# Tuning a minibinder against a GerMN domain protein

The target is a GerMN domain-containing protein from Kutzneria albida DSM 43870.

Target sequence: MAEPIPCEQTREVTVEVGVYDPVRGLARTWPQDYSLSFDVTPHGDVVIRGDKAGLRGLATQLLALAESDVPPRFHFRIDDFMLELDRGSMPVRIEQRD

Starting binder sequence: MKIFLIIDKGIPYLLSAKSKEEAEKTFKKLDPDAEFEVREIDRDEALKVVKENPGIKLIYKEEGFIQISILNGVNR

Structure prediction before any mutation:
Amino acid sequence: MAEPIPCEQTREVTVEVGVYDPVRGLARTWPQDYSLSFDVTPHGDVVIRGDKAGLRGLATQLLALAESDVPPRFHFRIDDFMLELDRGSMPVRIEQRD
Amino acid sequence: MKIFLIIDKGIPYLLSAKSKEEAEKTFKKLDPDAEFEVREIDRDEALKVVKENPGIKLIYKEEGFIQISILNGVNR
Repeated sequence: MAEPIPCEQTREVTVEVGVYDPVRGLARTWPQDYSLSFDVTPHGDVVIRGDKAGLRGLATQLLALAESDVPPRFHFRIDDFMLELDRGSMPVRIEQRD
Repeated sequence: MKIFLIIDKGIPYLLSAKSKEEAEKTFKKLDPDAEFEVREIDRDEALKVVKENPGIKLIYKEEGFIQISILNGVNR
């Protein structure tokens, strides 16, 4: 059989995530030299665009937000104005909802 | 929203706030005994500050929560 079979292999990825603090919230650490942006296509799709560092950075923040000690409705907002996203990116609010 | 450069004991911070007064109040909550300098800067100056100070903290409030981001570079 010459037809490729979809890969079912997995890999383990280890990241360090911020820890929630009741006074200071959840700190976000971004890697050096990354690209990350959010856009909406003319068809209404959300496009998340980044280099590997930007995508890993976003994944890290999502994992941190998902930790059990993060309170209900805690959220963060990231945008290009405050330099977390590429210039021209749409702002994004990411919320843990319990 | 405006961007402020805060210098506290020689350490720079970036802070987003609607006014200088709000920026001072927010930073004072993090360090009540701080004696710091505050200056409004534009986005181009903020980019330069981040480039020159990897690890700089970016501070702002979102719906009453103080938010902290740690920037180790600039967006391309």

Every structure and binding outcome here comes from prediction, and none has been measured.

## The target's Phe81–Leu83 loop and the binder's tail

What do leucine in place of Ile3 and valine in place of Arg43 do to the starting binder, our first parent? Ile3 rests against target Phe81 and Met82. Arg43 hydrogen-bonds to the target's Asp80 backbone and touches Leu83, but lies near the like-charged Arg87.

Result: Predicted binding is essentially unchanged, so the parent stays. Both new side chains meet target Phe81, perhaps offsetting the lost contacts.

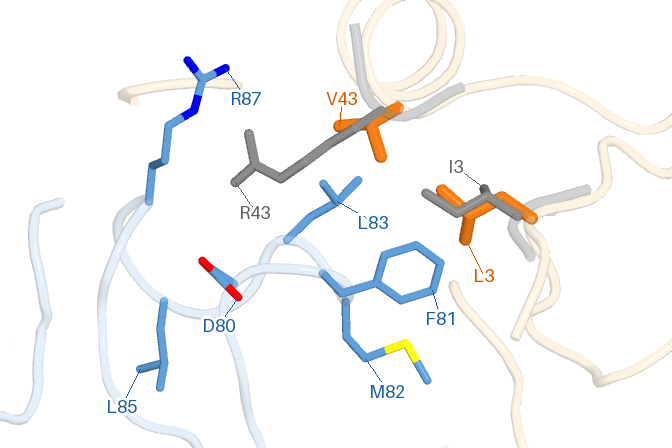
Arg43 to valine and Ile3 to leucine near target Phe81 and Met82, with old side chains gray, new ones orange and target residues blue. Throughout, dashed lines are the polar contacts of just the one model drawn; the discussion ignores those that don't recur across predictions.

How about lysine in place of both Asn72 and Asn75 in the binder's tail? Asn72 bonds to the target's Trp30 backbone and touches Gln32, while Asn75 grazes target Tyr34.

Result: Predicted affinity holds level, although Lys75 now reaches across target Tyr34 and Leu83 through Leu85. Extra contact need not bring a benefit.

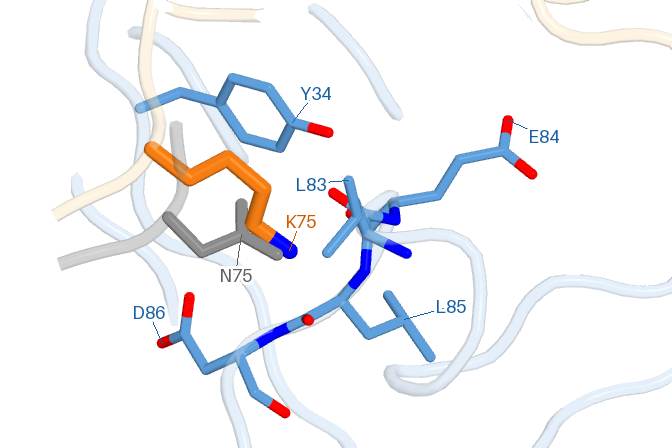
Asn75 to lysine, beside target Tyr34, Leu83 and Leu85.

Does it matter if phenylalanine stands in place of Met1 and methionine in place of Leu14? The originals only brush target Phe81 and Leu83, respectively.

Result: The calculation sees little difference. Both replacements remain on the fringe of the interface.

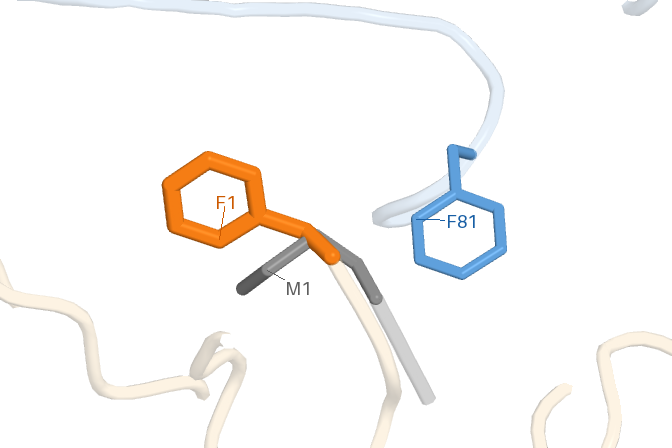
Met1 to phenylalanine, beside target Phe81.

## The paired strands and their surroundings

What happens with tyrosine in place of Leu15 and phenylalanine in place of Ile70? Leu15 has no lasting target contact. Ile70 pairs its backbone with target Arg28 and Trp30 and leans on Thr29.

Result: The mutant ties with the parent in the prediction. Phe70 keeps the pairing and adds target Ala27, so a phenyl ring appears to fit.

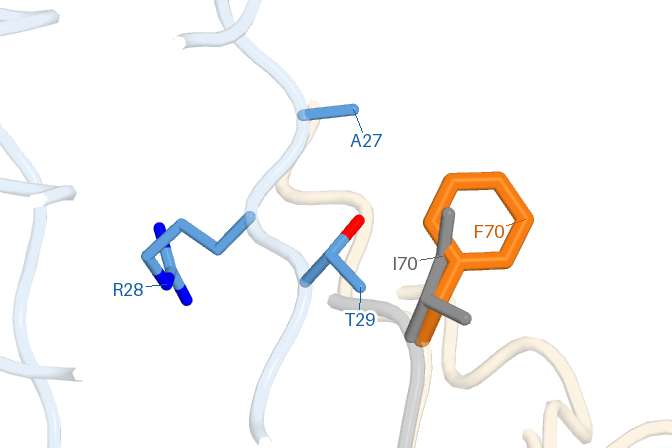
Ile70 to phenylalanine, beside target Ala27, Arg28 and Thr29.

And isoleucine in place of Val50, with glutamine in place of Asn75? The old residues just reach target Leu83 and Tyr34, respectively.

Result: Predicted binding is about the same. Ile50 settles against target Leu83 and Gln75 bonds to that residue's backbone, without evident benefit.

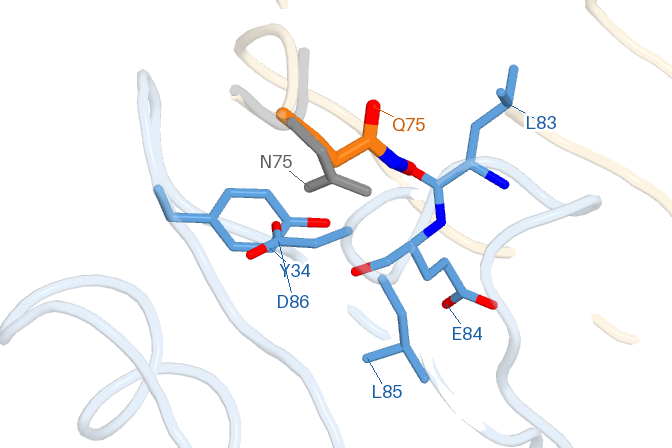
Asn75 to glutamine, beside target Tyr34 and Leu83.

What follows from isoleucine in place of Leu30 and lysine in place of Arg76? Leu30 lies against target Arg24 and bonds to it through the backbone. Arg76 touches target Tyr34 and bonds to its backbone.

Result: Predicted affinity hardly moves. Ile30 keeps the backbone bond, and Lys76 trades its hydrogen bond for a salt bridge to target Asp51, possibly an even exchange.

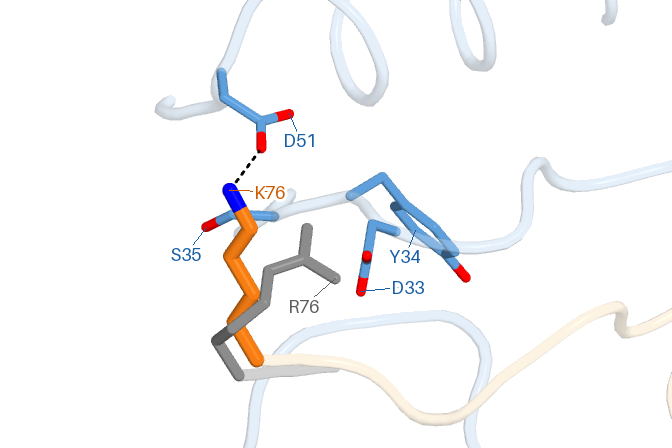
Arg76 to lysine, beside target Tyr34 and Asp51.

How does the binder fare with asparagine in place of Leu30 and aspartate in place of Glu62? Leu30 contacts target Arg24, while Glu62 hydrogen-bonds to target His75 and touches Arg77.

Result: The calculation has no clear preference. Asn30 nearly loses target Arg24, suggesting that contact is dispensable, and the shorter Asp62 still bonds to target His75.

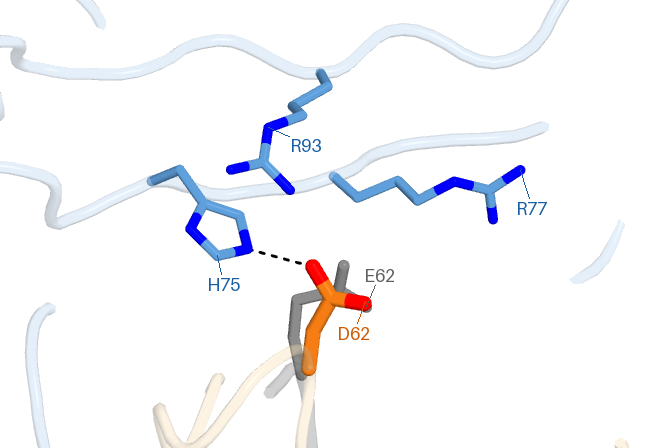
Glu62 to aspartate, beside target His75, Arg77 and Arg93.

## The binder's second helix and interface strands

What does phenylalanine do in place of both Arg43 and Leu58? Arg43 contacts target Asp80 and Leu83, and Leu58 sits against target Met82.

Result: Predicted binding is unchanged. Both rings reach target Leu83, but Phe43 cannot make arginine's hydrogen bond, which may cancel any gain.

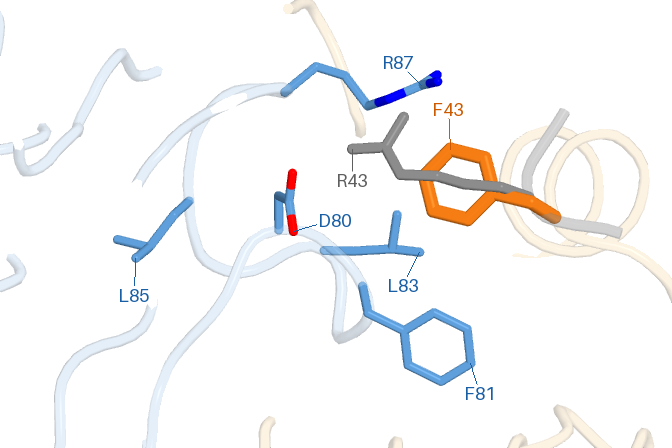
Arg43 to phenylalanine, beside target Phe81, Leu83 and Arg87.

What about asparagine in place of Ser69 and tryptophan in place of Ile70? Ser69 hydrogen-bonds to target Glu84, and Ile70 pairs with target Arg28 and Trp30.

Result: The mutant comes out behind in the prediction. It cannot be placed reliably on the target, so its contacts are unknown. Crowding by the larger side chains is one possible cause.

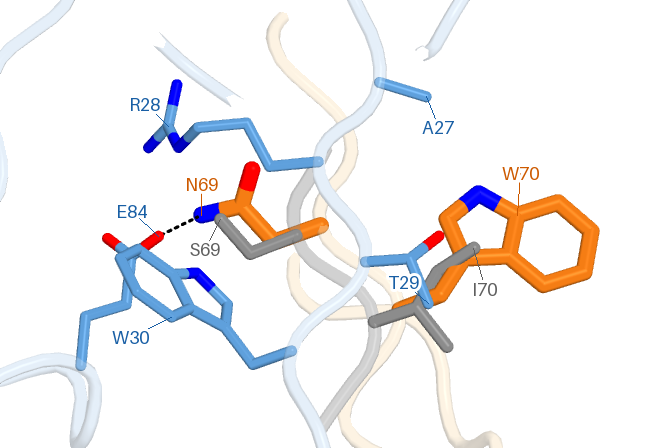
Ile70 to tryptophan and Ser69 to asparagine, with target Thr29, Trp30 and Glu84.

Does leucine in place of Arg43, again with phenylalanine in place of Leu58, change things? The original pair touches target Asp80, Met82 and Leu83.

Result: Predicted affinity stays near the parent's. Phe58 spans target Met82 and Leu83, while Leu43 only skims that loop.

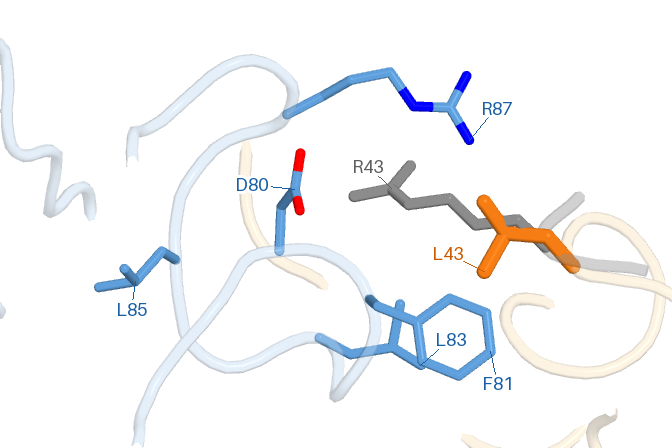
Arg43 to leucine, beside target Phe81, Leu83 and Arg87.

What comes of histidine in place of Arg43 and glutamate in place of Phe65? Arg43 bonds to target Asp80 near Arg87, and Phe65 leans on target Phe74.

Result: The mutant is favored by the calculation and becomes the parent. His43 bonds to the backbones of target Asp80 and Phe81 and nestles against Phe81 and Leu83, while Glu65 finds no steady partner. Histidine may ease charge repulsion while offering hydrogen bonds that valine, phenylalanine and leucine cannot, though neither mutation is tested alone.

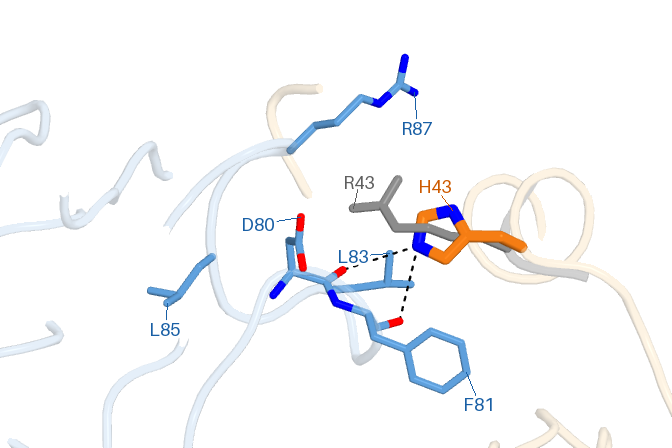
Arg43 to histidine, beside target Asp80, Phe81 and Leu83.

## The tail and nearby strand positions

How do phenylalanine in place of Asn72 and arginine in place of Asn75 perform? In this parent, Asn72 bonds to the target's Trp30 backbone and Asn75 touches target Asp33.

Result: Predicted binding is reduced. Arg75 gains a salt bridge to target Asp86, but position 72 loses its bond, as do His43 with target Asp80 and Glu62 with target His75. Those losses may outweigh the gain.

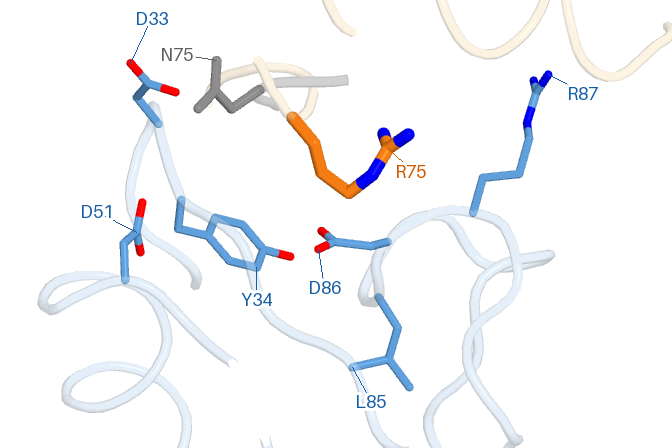
Asn75 to arginine, beside target Asp33 and Asp86.

What is the effect of arginine in place of Lys57 and glutamine in place of Ile70? Lys57 sits near the like-charged target Arg24, and Ile70 covers target Thr29.

Result: This mutant is expected to be a weaker binder. Arg57 has no stable contact. Gln70 keeps the strand pairing and even bonds to target Thr29, but binder Gly73 loses its backbone bond to target Asp33. Position 70 may prefer a hydrophobic side chain.

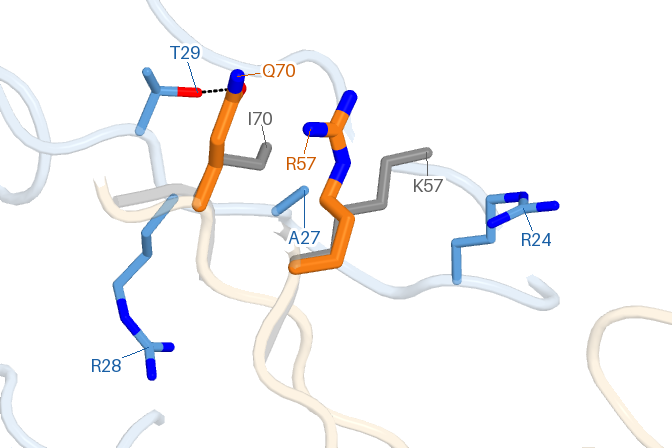
Ile70 to glutamine and Lys57 to arginine, with target Arg24 and Thr29.

Do serine in place of Leu58 and threonine in place of Val74 shift the balance? Leu58 contacts target Met82, and Val74 grazes target Asp33 and Leu83.

Result: Predicted affinity is roughly unchanged. Ser58 scarcely reaches target Met82, so leucine's contact there seems inessential.

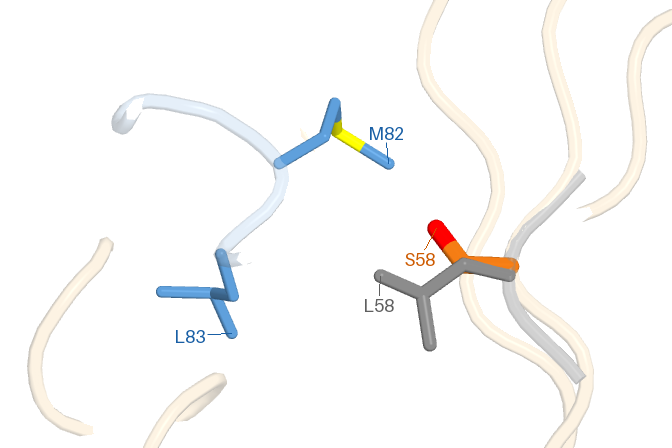
Leu58 to serine, beside target Met82 and Leu83.

What about threonine in place of Ile70 and lysine in place of Asn72? Both old residues bond to the target's Trp30 backbone, and Ile70 also touches target Thr29.

Result: The calculation disfavors this mutant. The strand pairing survives, but binder Arg76 loses contact with target Leu85 and Asp86. Lys72 is tolerated in an earlier mutant, so suspicion falls on another polar residue at position 70.

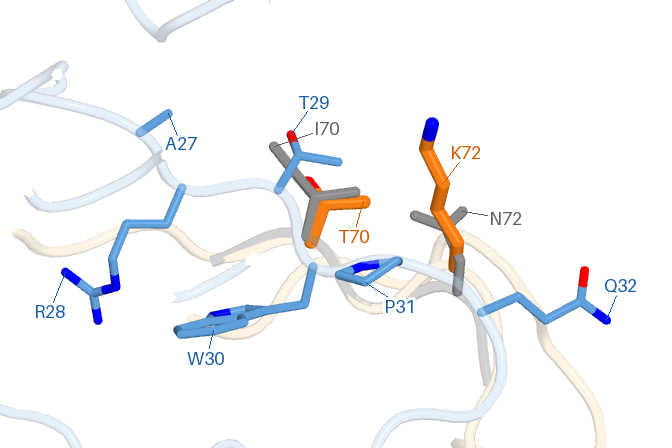
Asn72 to lysine and Ile70 to threonine, beside target Thr29, Trp30 and Gln32.

## Along the target's His75–Arg77 strand

What happens with phenylalanine in place of Leu58 and aspartate in place of Glu62? Leu58 touches target Met82, while Glu62 engages target His75, Arg77 and Arg93.

Result: Predicted affinity is higher, and both mutations pass into the parent. Phe58 adds target Leu83, and Asp62 adds a backbone hydrogen bond with target His75 while keeping the Arg93 salt bridge. The shorter acid may draw the strands together. Each mutation also appears in earlier neutral mutants, so the gain may depend on combining them or on the changed parent.

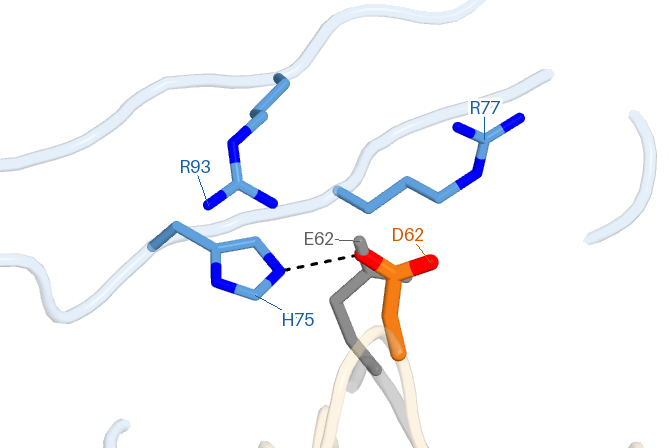
Glu62 to aspartate, beside target His75, Arg77 and Arg93.

How does the design respond to glutamate back in place of Asp62 and tyrosine in place of Gln67? Asp62 bonds to target His75. Gln67 hydrogen-bonds to target Arg28 and the backbones of His75 and Arg77.

Result: The mutant comes out far behind in the prediction. Tyr67 lies along target Phe74 through Phe76 but makes none of glutamine's bonds, and Glu62 forms only salt bridges. Since earlier parents carry Glu62, losing the Gln67 network is the likelier cause.

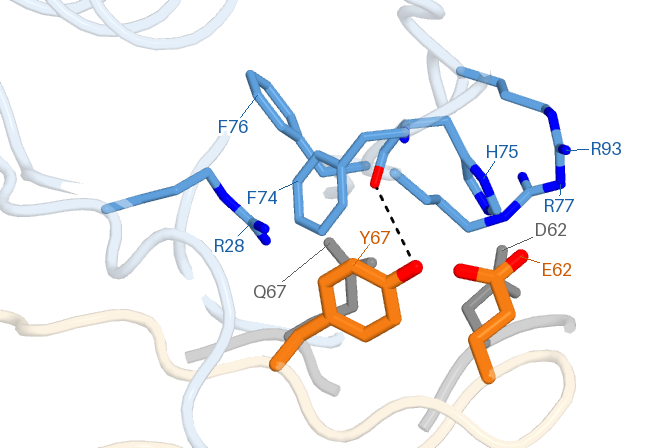
Gln67 to tyrosine and Asp62 to glutamate, beside target Arg28, His75 and Arg77.

What do arginine in place of Tyr60 and leucine in place of Val74 bring? Tyr60 bonds to target Arg28 and the Arg77 backbone and touches Met82. Val74 brushes target Gln32 and Leu83.

Result: Predicted binding is improved, and both mutations are kept. Arg60 gives up target Arg28 but retains Arg77 and Met82 and gains a salt bridge to Asp79. Leu74 fits against target Tyr34 and Leu83. The charge pairing, the fuller packing or both could be responsible.

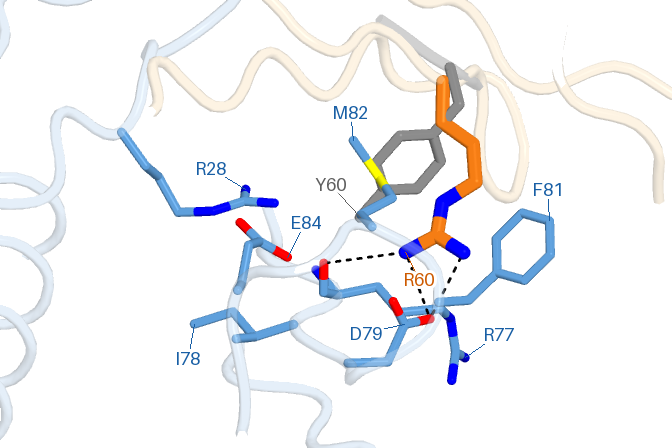
Tyr60 to arginine, beside target Arg77, Asp79 and Met82.

## The whole interface

The best design carries His43, Phe58, Arg60, Asp62, Glu65 and Leu74, and is expected to be a far stronger binder than the starting one.

Final binder sequence: MKIFLIIDKGIPYLLSAKSKEEAEKTFKKLDPDAEFEVREIDHDEALKVVKENPGIKFIRKDEGEIQISILNGLNR

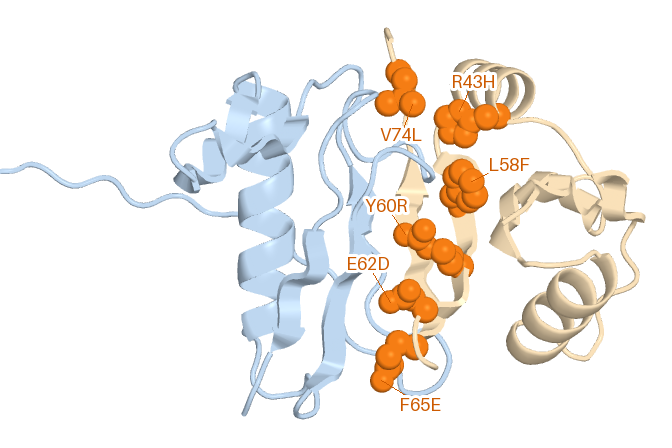
The final complex, with the target pale blue, the binder pale orange and side chains that differ from the start as orange spheres.

The predictions favor a binder that pairs its backbone at positions 68 and 70 with the target's Arg28–Trp30 strand and keeps Gln67 to link target Arg28, His75 and Arg77. Position 70 appears to suit a moderately sized hydrophobic residue, isoleucine or phenylalanine.

Around that core, the favored binder offers Arg60 to target Asp79, and Asp62 to target His75, Arg77 and Arg93. It meets the target's Phe81–Leu83 loop with hydrophobic Phe58 and Leu74 and hydrogen-bonding His43. These mutations arrive in pairs, so their individual shares remain uncertain.

The calculation argues against mutants that put tyrosine at binder position 67, enlarge 69 and 70 together, make 70 polar, or give up the hydrogen bond from 72 to target Trp30.